A surface that mixes oily and charged side chains makes two demands on a binder: it must cover the nonpolar groups closely, and it must leave the neighbouring charges either paired or in water. The site studied here, a largely helical patch on an IS110 family transposase from Cyanophyceae, posed this problem for a nanobody. All structures and effects were computed, with each verdict coming from a model's assessment of the predicted interface and none from an experiment.

Target sequence: MARVLGLDIGKDFCVACLLENKPTELRQFYRETKFLEVKPSSKGISKLLELRPDVVVMEPTGTNYQRLWGDRLAEFGVEVWLVHNDRLPSYRASLDLPDKDDAADALALGCYYFDYKDSPKRFVAVRDRTVVRIL

Starting nanobody: QVQLVESGGGLVQAGGSLRLSCAASGYISSTKSMGWYRQAPGKERELVAGIILSEDFIYYADSVKGRFTISRDNAKNTVYLQMNSLKPEDTAVYYCAALRGGGLGSAYWGQGTQVTVSS

Here is the predicted structure of the unmutated complex.
Amino acid sequence: MARVLGLDIGKDFCVACLLENKPTELRQFYRETKFLEVKPSSKGISKLLELRPDVVVMEPTGTNYQRLWGDRLAEFGVEVWLVHNDRLPSYRASLDLPDKDDAADALALGCYYFDYKDSPKRFVAVRDRTVVRIL
Amino acid sequence: QVQLVESGGGLVQAGGSLRLSCAASGYISSTKSMGWYRQAPGKERELVAGIILSEDFIYYADSVKGRFTISRDNAKNTVYLQMNSLKPEDTAVYYCAALRGGGLGSAYWGQGTQVTVSS
Repeated sequence: MARVLGLDIGKDFCVACLLENKPTELRQFYRETKFLEVKPSSKGISKLLELRPDVVVMEPTGTNYQRLWGDRLAEFGVEVWLVHNDRLPSYRASLDLPDKDDAADALALGCYYFDYKDSPKRFVAVRDRTVVRIL
Repeated sequence: QVQLVESGGGLVQAGGSLRLSCAASGYISSTKSMGWYRQAPGKERELVAGIILSEDFIYYADSVKGRFTISRDNAKNTVYLQMNSLKPEDTAVYYCAALRGGGLGSAYWGQGTQVTVSS
């Protein structure tokens, strides 16, 4: 089973949610889960790595945030999956989770992987960095 | 085309120390990080400690924090793992890996070195 980290990247910190499957009772899972908040530091990256993620799912972001989060996780063997921004709002709305909520956003990104992992057009670049250039 | 050679494994009593070495050769300019992974029989391989070569960012698994120290010698392209206060739970094959910034499928691996900690 893939260990999937939904990662909501903010200005000052990220919120992370680790999933091994899409929860069947999503609102209950949201209420009962302890979401991890981490700052953009070596300590923050280490906390994410301790969850032993196979995959991190995040939105495309600027070069600085990609370097702070995506690239650092990838440098330790985590596959980085980027969700197309144009599809995420309607998907997010369909989940019936609180609006403007970083934890709900992180959970939604993790769920998106399980719903669409076999649909590569839903992602900006399915990550194996050595393969991306060929496509 | 990176070759990795590990050394320094062996049998040690609980509380003892070992120092693992991983010498890298070949086309190392594309390597972004190096790390030590371990695998006990019937278990998944896990990241123990890692270092990003372009920066002084170091990761330790919580189970080894304070006991293990990763370091490097850039002149020799060698990464070390100093393992102190060893526990029977540290028994595993230890692998050195060189990563290029993707998943573990694109990593270069050494052959592994056995570490056995007797109680």

Residues were numbered sequentially along each chain, without an antibody numbering scheme. In the starting model, binder residues L47, I52, F57, Y59 and L99 surrounded the target's F76. Nearby, the target's acidic E50 and E75 and basic R67 and R72 met polar groups on the binder. Each design was made from, and compared with, the best one so far, called the baseline.

## Design 1: S33Y

The swap S33Y, in CDR1, had a negative predicted effect. The binder's serine had rested against target E75 and hydrogen-bonded to its backbone. With tyrosine, the model could not place the nanobody reliably, perhaps because the ring was too large for so close an approach to the helix. The starting design remained the baseline.

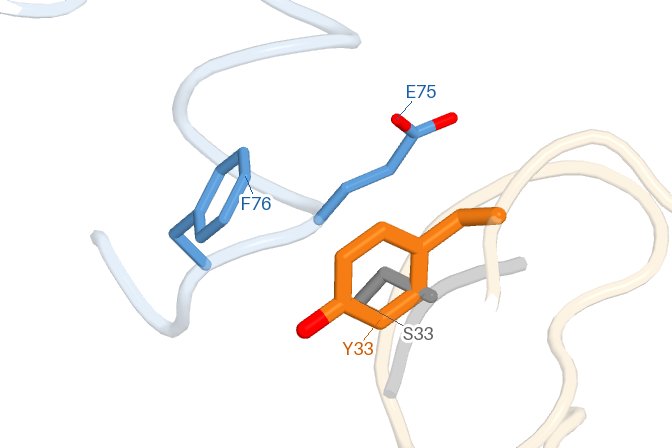
S33Y beside target E75 and F76, with the old side chain in gray, the new one in orange and target residues in blue. Dashes in these pictures mark polar contacts in a single prediction; the discussion ignores those that don't recur across predictions.

## Design 2: G101L

With G101L in CDR3, the nanobody was less likely to bind, by the model. The glycine had only grazed target A74 and E75, and the leucine variant had no dependable docking position. A side chain here may have crowded the target or restricted the loop's shape. The swap was dropped.

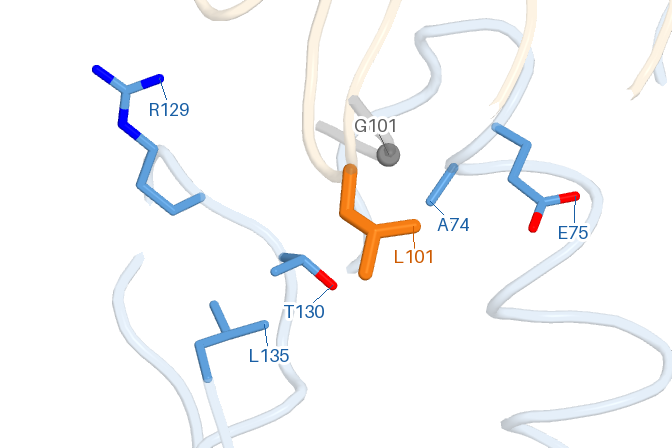
G101L with target A74, E75, R129, T130 and L135.

## Design 3: F57Y

F57Y, in CDR2, weakened predicted binding and was set aside. The phenylalanine had lain against target S42, I45 and F76, a mostly nonpolar surface. Tyrosine added only a hydroxyl, yet the modelled complex became uncertain. Burying that polar group without a partner was one plausible cost.

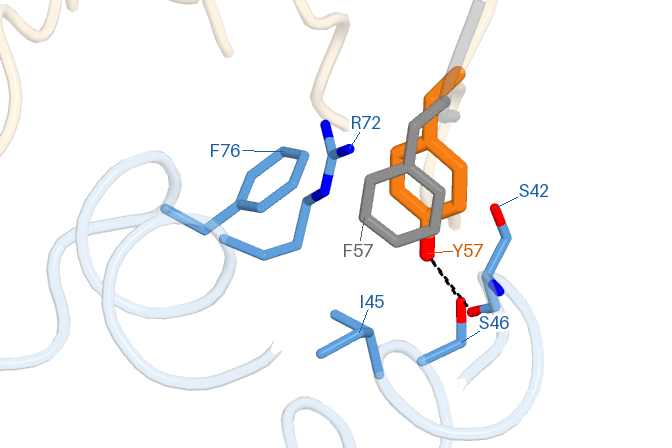
F57Y with target S42, I45, S46, R72 and F76.

## Design 4: G102V

The CDR3 swap G102V scored below the baseline, which was retained. Glycine had made only glancing contact with target A74, and no trustworthy arrangement emerged with valine. So faint a contact explained little, although valine, which branches next to the backbone, may have suited this loop poorly.

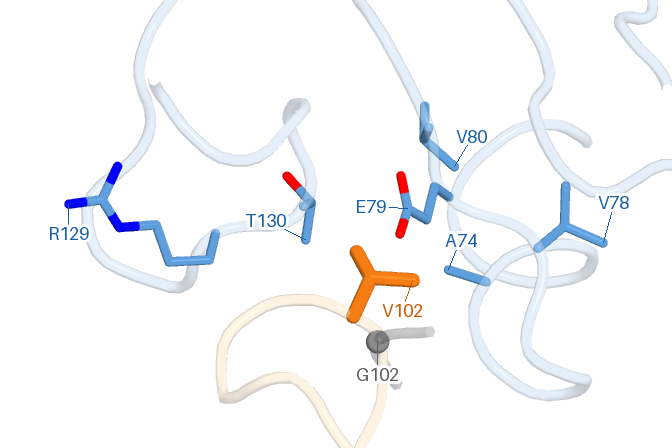
G102V with target A74, V78, E79, V80, R129 and T130.

## Design 5: F57S and R100T

Together, F57S in CDR2 and R100T in CDR3 were expected to hurt, and neither was kept. Binder F57 had covered target S42, I45 and F76, while R100 had leaned on target T130. The model found no convincing complex for the shorter, polar replacements. Losing the ring was a reasonable suspect, but the pairing left the cause open.

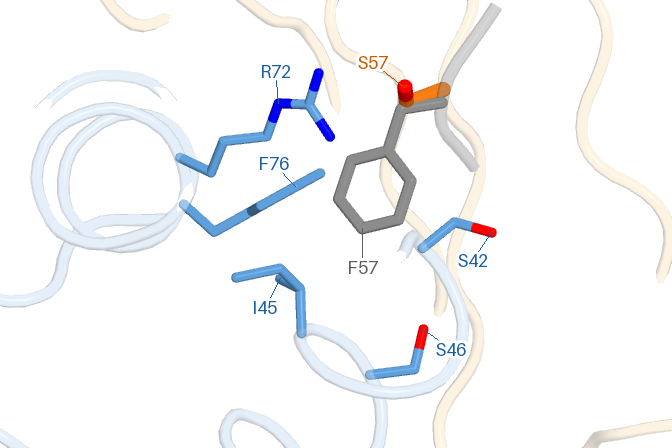
F57S, with the variant laid onto the earlier design's pose, beside target S42, I45, S46, R72 and F76.

## Design 6: Y59S and G101V

Combining Y59S in CDR2 with G101V in CDR3 gave weaker predicted binding, so the baseline stood. The tyrosine had packed against target S46, L49 and F76 and hydrogen-bonded to E50, whereas the glycine had brushed A74 and E75. The variant could not be positioned with confidence. Serine was probably too short to do the tyrosine's work, but valine also altered a position where leucine had fared poorly.

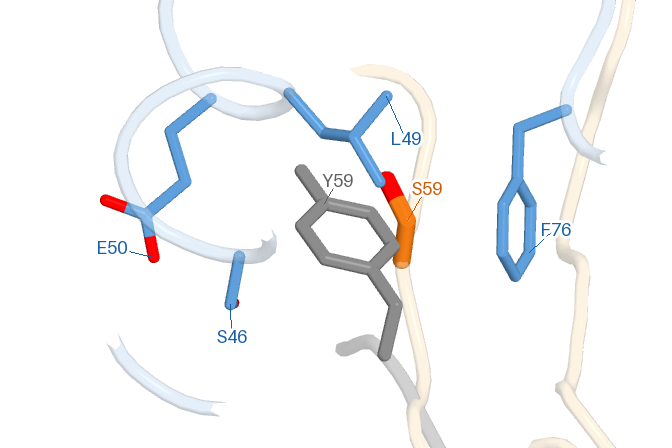
Y59S with target S46, L49, E50 and F76.

## Design 7: G50L

For G50L, at the start of CDR2, the predicted effect was negative. This binder glycine had sat just within reach of target F76, and leucine left the binding mode unresolved. The absence of a side chain may have been what made room for the target's ring. Glycine was retained.

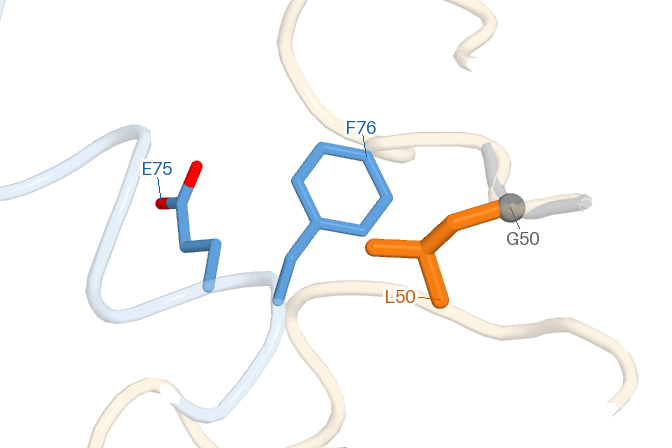
G50L, with the variant laid onto the earlier design's pose, beside target E75 and F76.

## Design 8: E55D

E55D, in CDR2, strengthened predicted binding. Glutamate had formed salt bridges with target R67 and R72, while aspartate, one methylene shorter, paired with R72 alone. Binder I52 gained packing against R72, but K32 and S33 lost theirs on target E75, as did L47 on F76.

The shorter acid may have drawn CDR2 toward R72 and held the charge pair with less flexibility, though the contacts alone did not make the gain obvious. This design became the baseline.

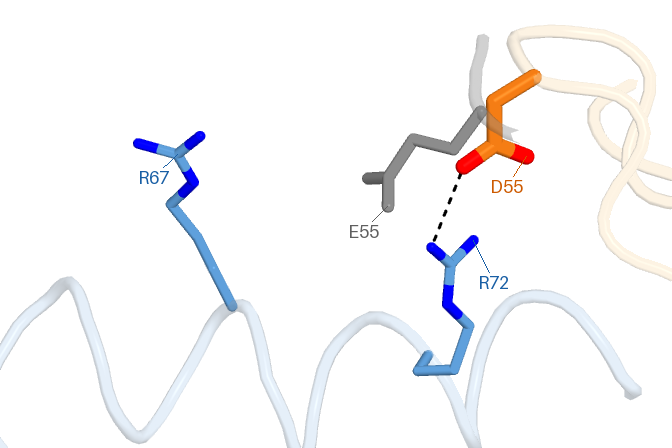
E55D with target R67 and R72.

## Design 9: S106D

The CDR3 swap S106D left predicted binding essentially unchanged. Neither serine nor aspartate made a lasting contact with the target, consistent with a position outside the interface. Elsewhere, binder Y37 gained a hydrogen bond to the backbone of target F76, and L47 packed against that residue again, without net benefit. The baseline still carried E55D alone.

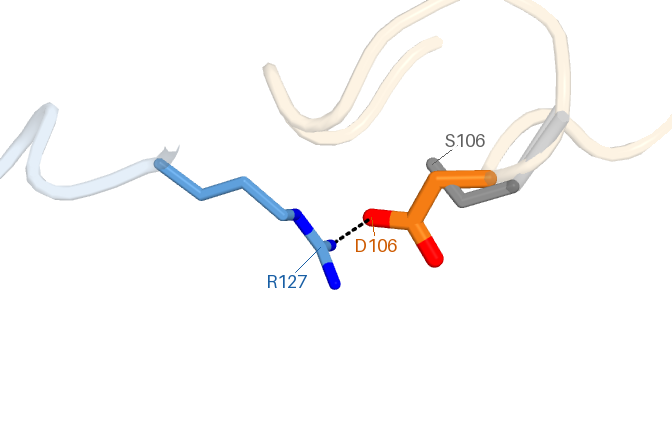
S106D with target R127.

## Design 10: F57V

With F57V in CDR2, the design scored far below the baseline and was discarded. The ring had by now been touching target R72 as well as S42, I45 and F76, and with valine the model settled on no reliable complex. Valine kept the nonpolar character but lacked the reach and flat face. Read alongside the tyrosine and serine variants, this suggested a need for both a ring's size and a wholly nonpolar side chain.

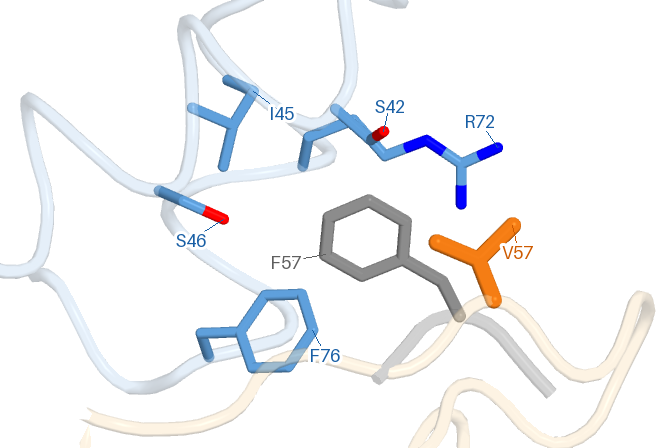
F57V with target S42, I45, S46, R72 and F76.

## Design 11: L104F

L104F, in CDR3, made the nanobody much less likely to bind, by the model. Leucine had only skimmed target G77, yet phenylalanine left the docking uncertain. That light contact did not account for so large a loss, and the leucine may have mattered more for the shape of its own loop. It stayed in the baseline.

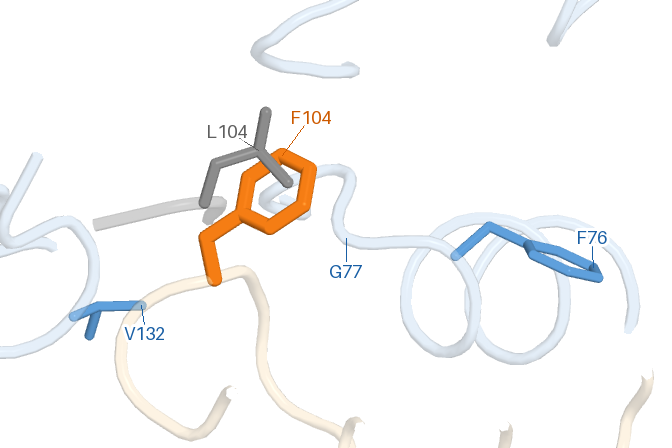
L104F with target F76, G77 and V132.

## Design 12: G103N

The predicted effect of G103N, also in CDR3, was negative. Glycine had lightly touched target G77 and E79. Asparagine kept only the G77 contact and its amide made no hydrogen bond to the target, while binder L47 regained packing on F76. The swap may have cost loop freedom without bringing a polar partner in return, and it was not carried forward.

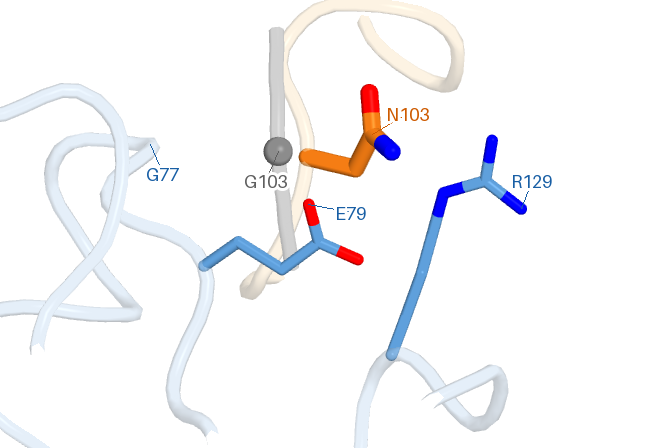
G103N with target G77, E79 and R129.

## Design 13: G101P and L104I

The CDR3 pair G101P and L104I was expected to hurt badly. The original residues had made marginal contact with target A74 and G77, respectively, and the variant yielded no credible placement. Proline restricts the backbone and isoleucine branches close to it, so either could have distorted the loop. Their effects could not be separated, and both were dropped.

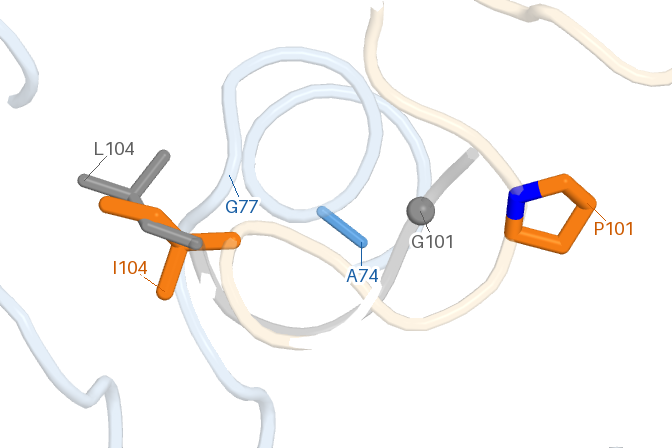
G101P and L104I, with the variant laid onto the earlier design's pose, beside target A74 and G77.

## Design 14: S54R

With S54R in CDR2, the nanobody was more likely to bind, by the model. Serine had made no persistent contact, whereas arginine reached target E75 and formed a salt bridge. It also came near the like charge of target R72, against which binder I52 no longer packed. The new pairing apparently outweighed these costs, perhaps helped by the neighbouring acid, binder D55. S54R joined E55D in the baseline.

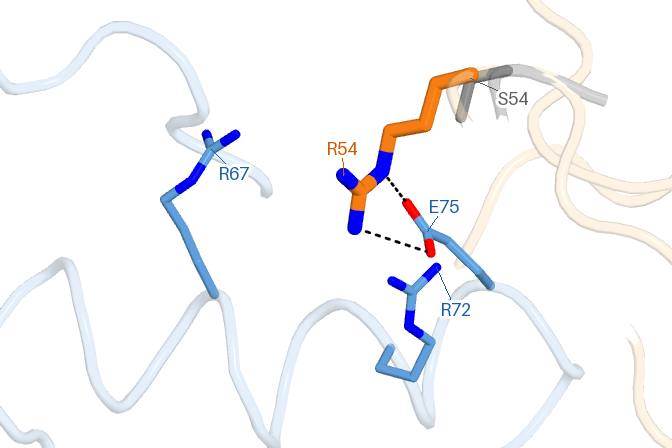
S54R with target R67, R72 and E75.

## Design 15: S33G and G102Y

Made together, S33G in CDR1 and G102Y in CDR3 had a positive predicted effect, and both entered the baseline. Glycine at 33 gave up the serine's hydrogen bond to the backbone of target E75. At 102, glycine had grazed target A74 and E79, and tyrosine grazed only E79.

These contacts did not explain the gain, and neither swap could be credited alone. The result did suggest that the serine's hydrogen bond was dispensable in this setting, and that the earlier loss with valine at 102 was not simply a matter of size.

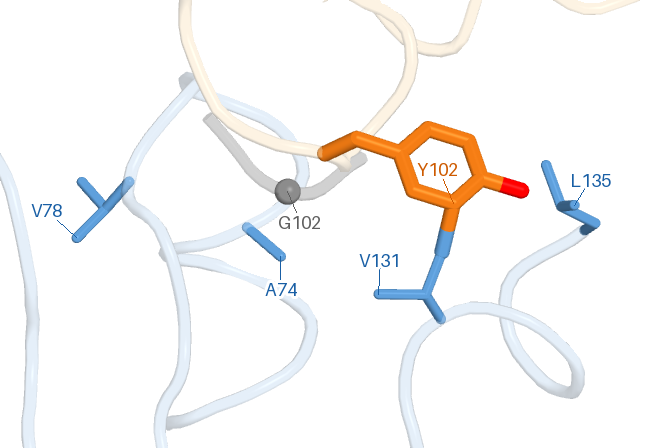
G102Y with target A74, V78, V131 and L135.

## Design 16: Y59Q

Predicted binding was far weaker after Y59Q in CDR2. Glutamine still packed against target S46, L49 and F76, and it hydrogen-bonded to the side chain and backbone of S46, but the tyrosine's bond to target E50 was gone. Binder D62 also lost its backbone hydrogen bond to E50, which instead formed a salt bridge with binder K65.

The new polar contacts evidently did not compensate. A rigid ring probably covered the nonpolar patch better while holding its hydroxyl toward E50. Tyrosine was kept.

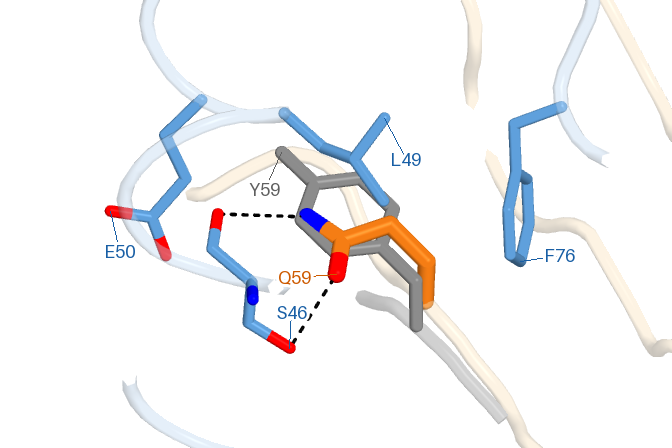
Y59Q with target S46, L49, E50 and F76.

## Design 17: I51P

The CDR2 swap I51P scored well below the baseline and was rejected. Isoleucine had scarcely touched target F76, but with proline the model could not dock the nanobody dependably. Proline lacks a backbone NH and fits poorly within a β-strand, so it may have disturbed the segment that presented binder I52 and the loop beyond it.

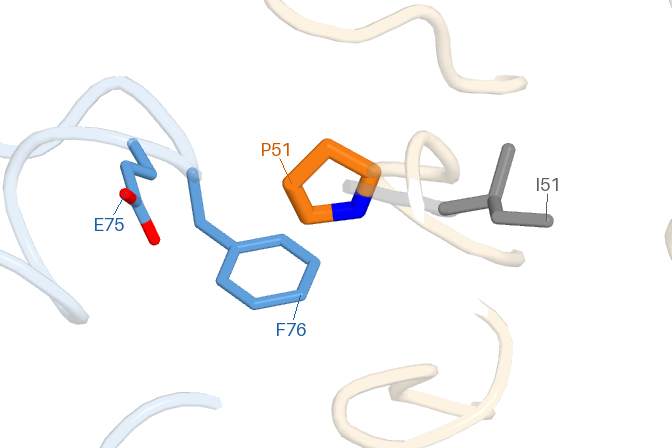
I51P, with the variant laid onto the earlier design's pose, beside target E75 and F76.

## The resulting nanobody

The best design overall was design 15, carrying S33G, S54R, E55D and G102Y. It scored far above the starting nanobody, and its interface was predicted with confidence.

Final nanobody: QVQLVESGGGLVQAGGSLRLSCAASGYISSTKGMGWYRQAPGKERELVAGIILRDDFIYYADSVKGRFTISRDNAKNTVYLQMNSLKPEDTAVYYCAALRGYGLGSAYWGQGTQVTVSS

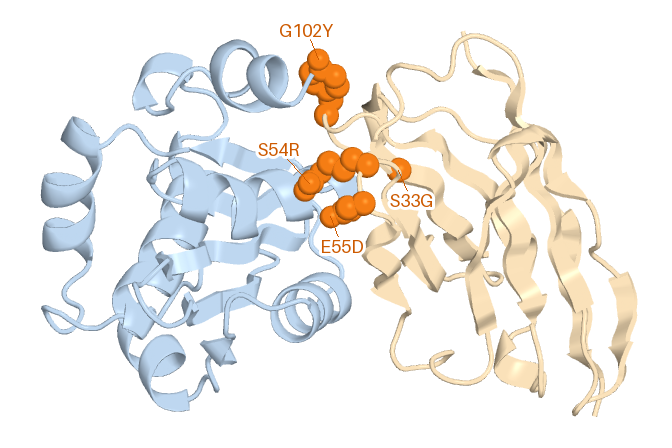
The whole final complex, with the target in pale blue, the binder in pale orange and the side chains that differ from the start as orange spheres.

## What the target asked of a binder

The predictions favored an interface carried by CDR2 and centred on target F76, which binder I52, F57 and Y59 enclosed with help from L99 in CDR3. Position 57 did best with phenylalanine, whose nonpolar ring spanned target S42, I45, R72 and F76. Position 59 did best with tyrosine, which both covered target L49 and F76 and reached E50.

Around this core, the model favored complementary charges: a short acid at binder position 55 for target R72 and an arginine at 54 for target E75. Binder K32 also packed against E75, binder E46 paired with target R52, and the backbones of binder D62 and L104 hydrogen-bonded to target E50 and G77, respectively. Glycine at 33 and tyrosine at 102 were supported only as a pair.

In the binder, the predictions argued against shrinking either CDR2 ring, adding a hydroxyl at 57, placing bulk at 33 or 50, and putting proline at 51 or valine at 102. They also favored keeping G101, G103 and L104, since a residue that scarcely met the target was often a poor place for a swap.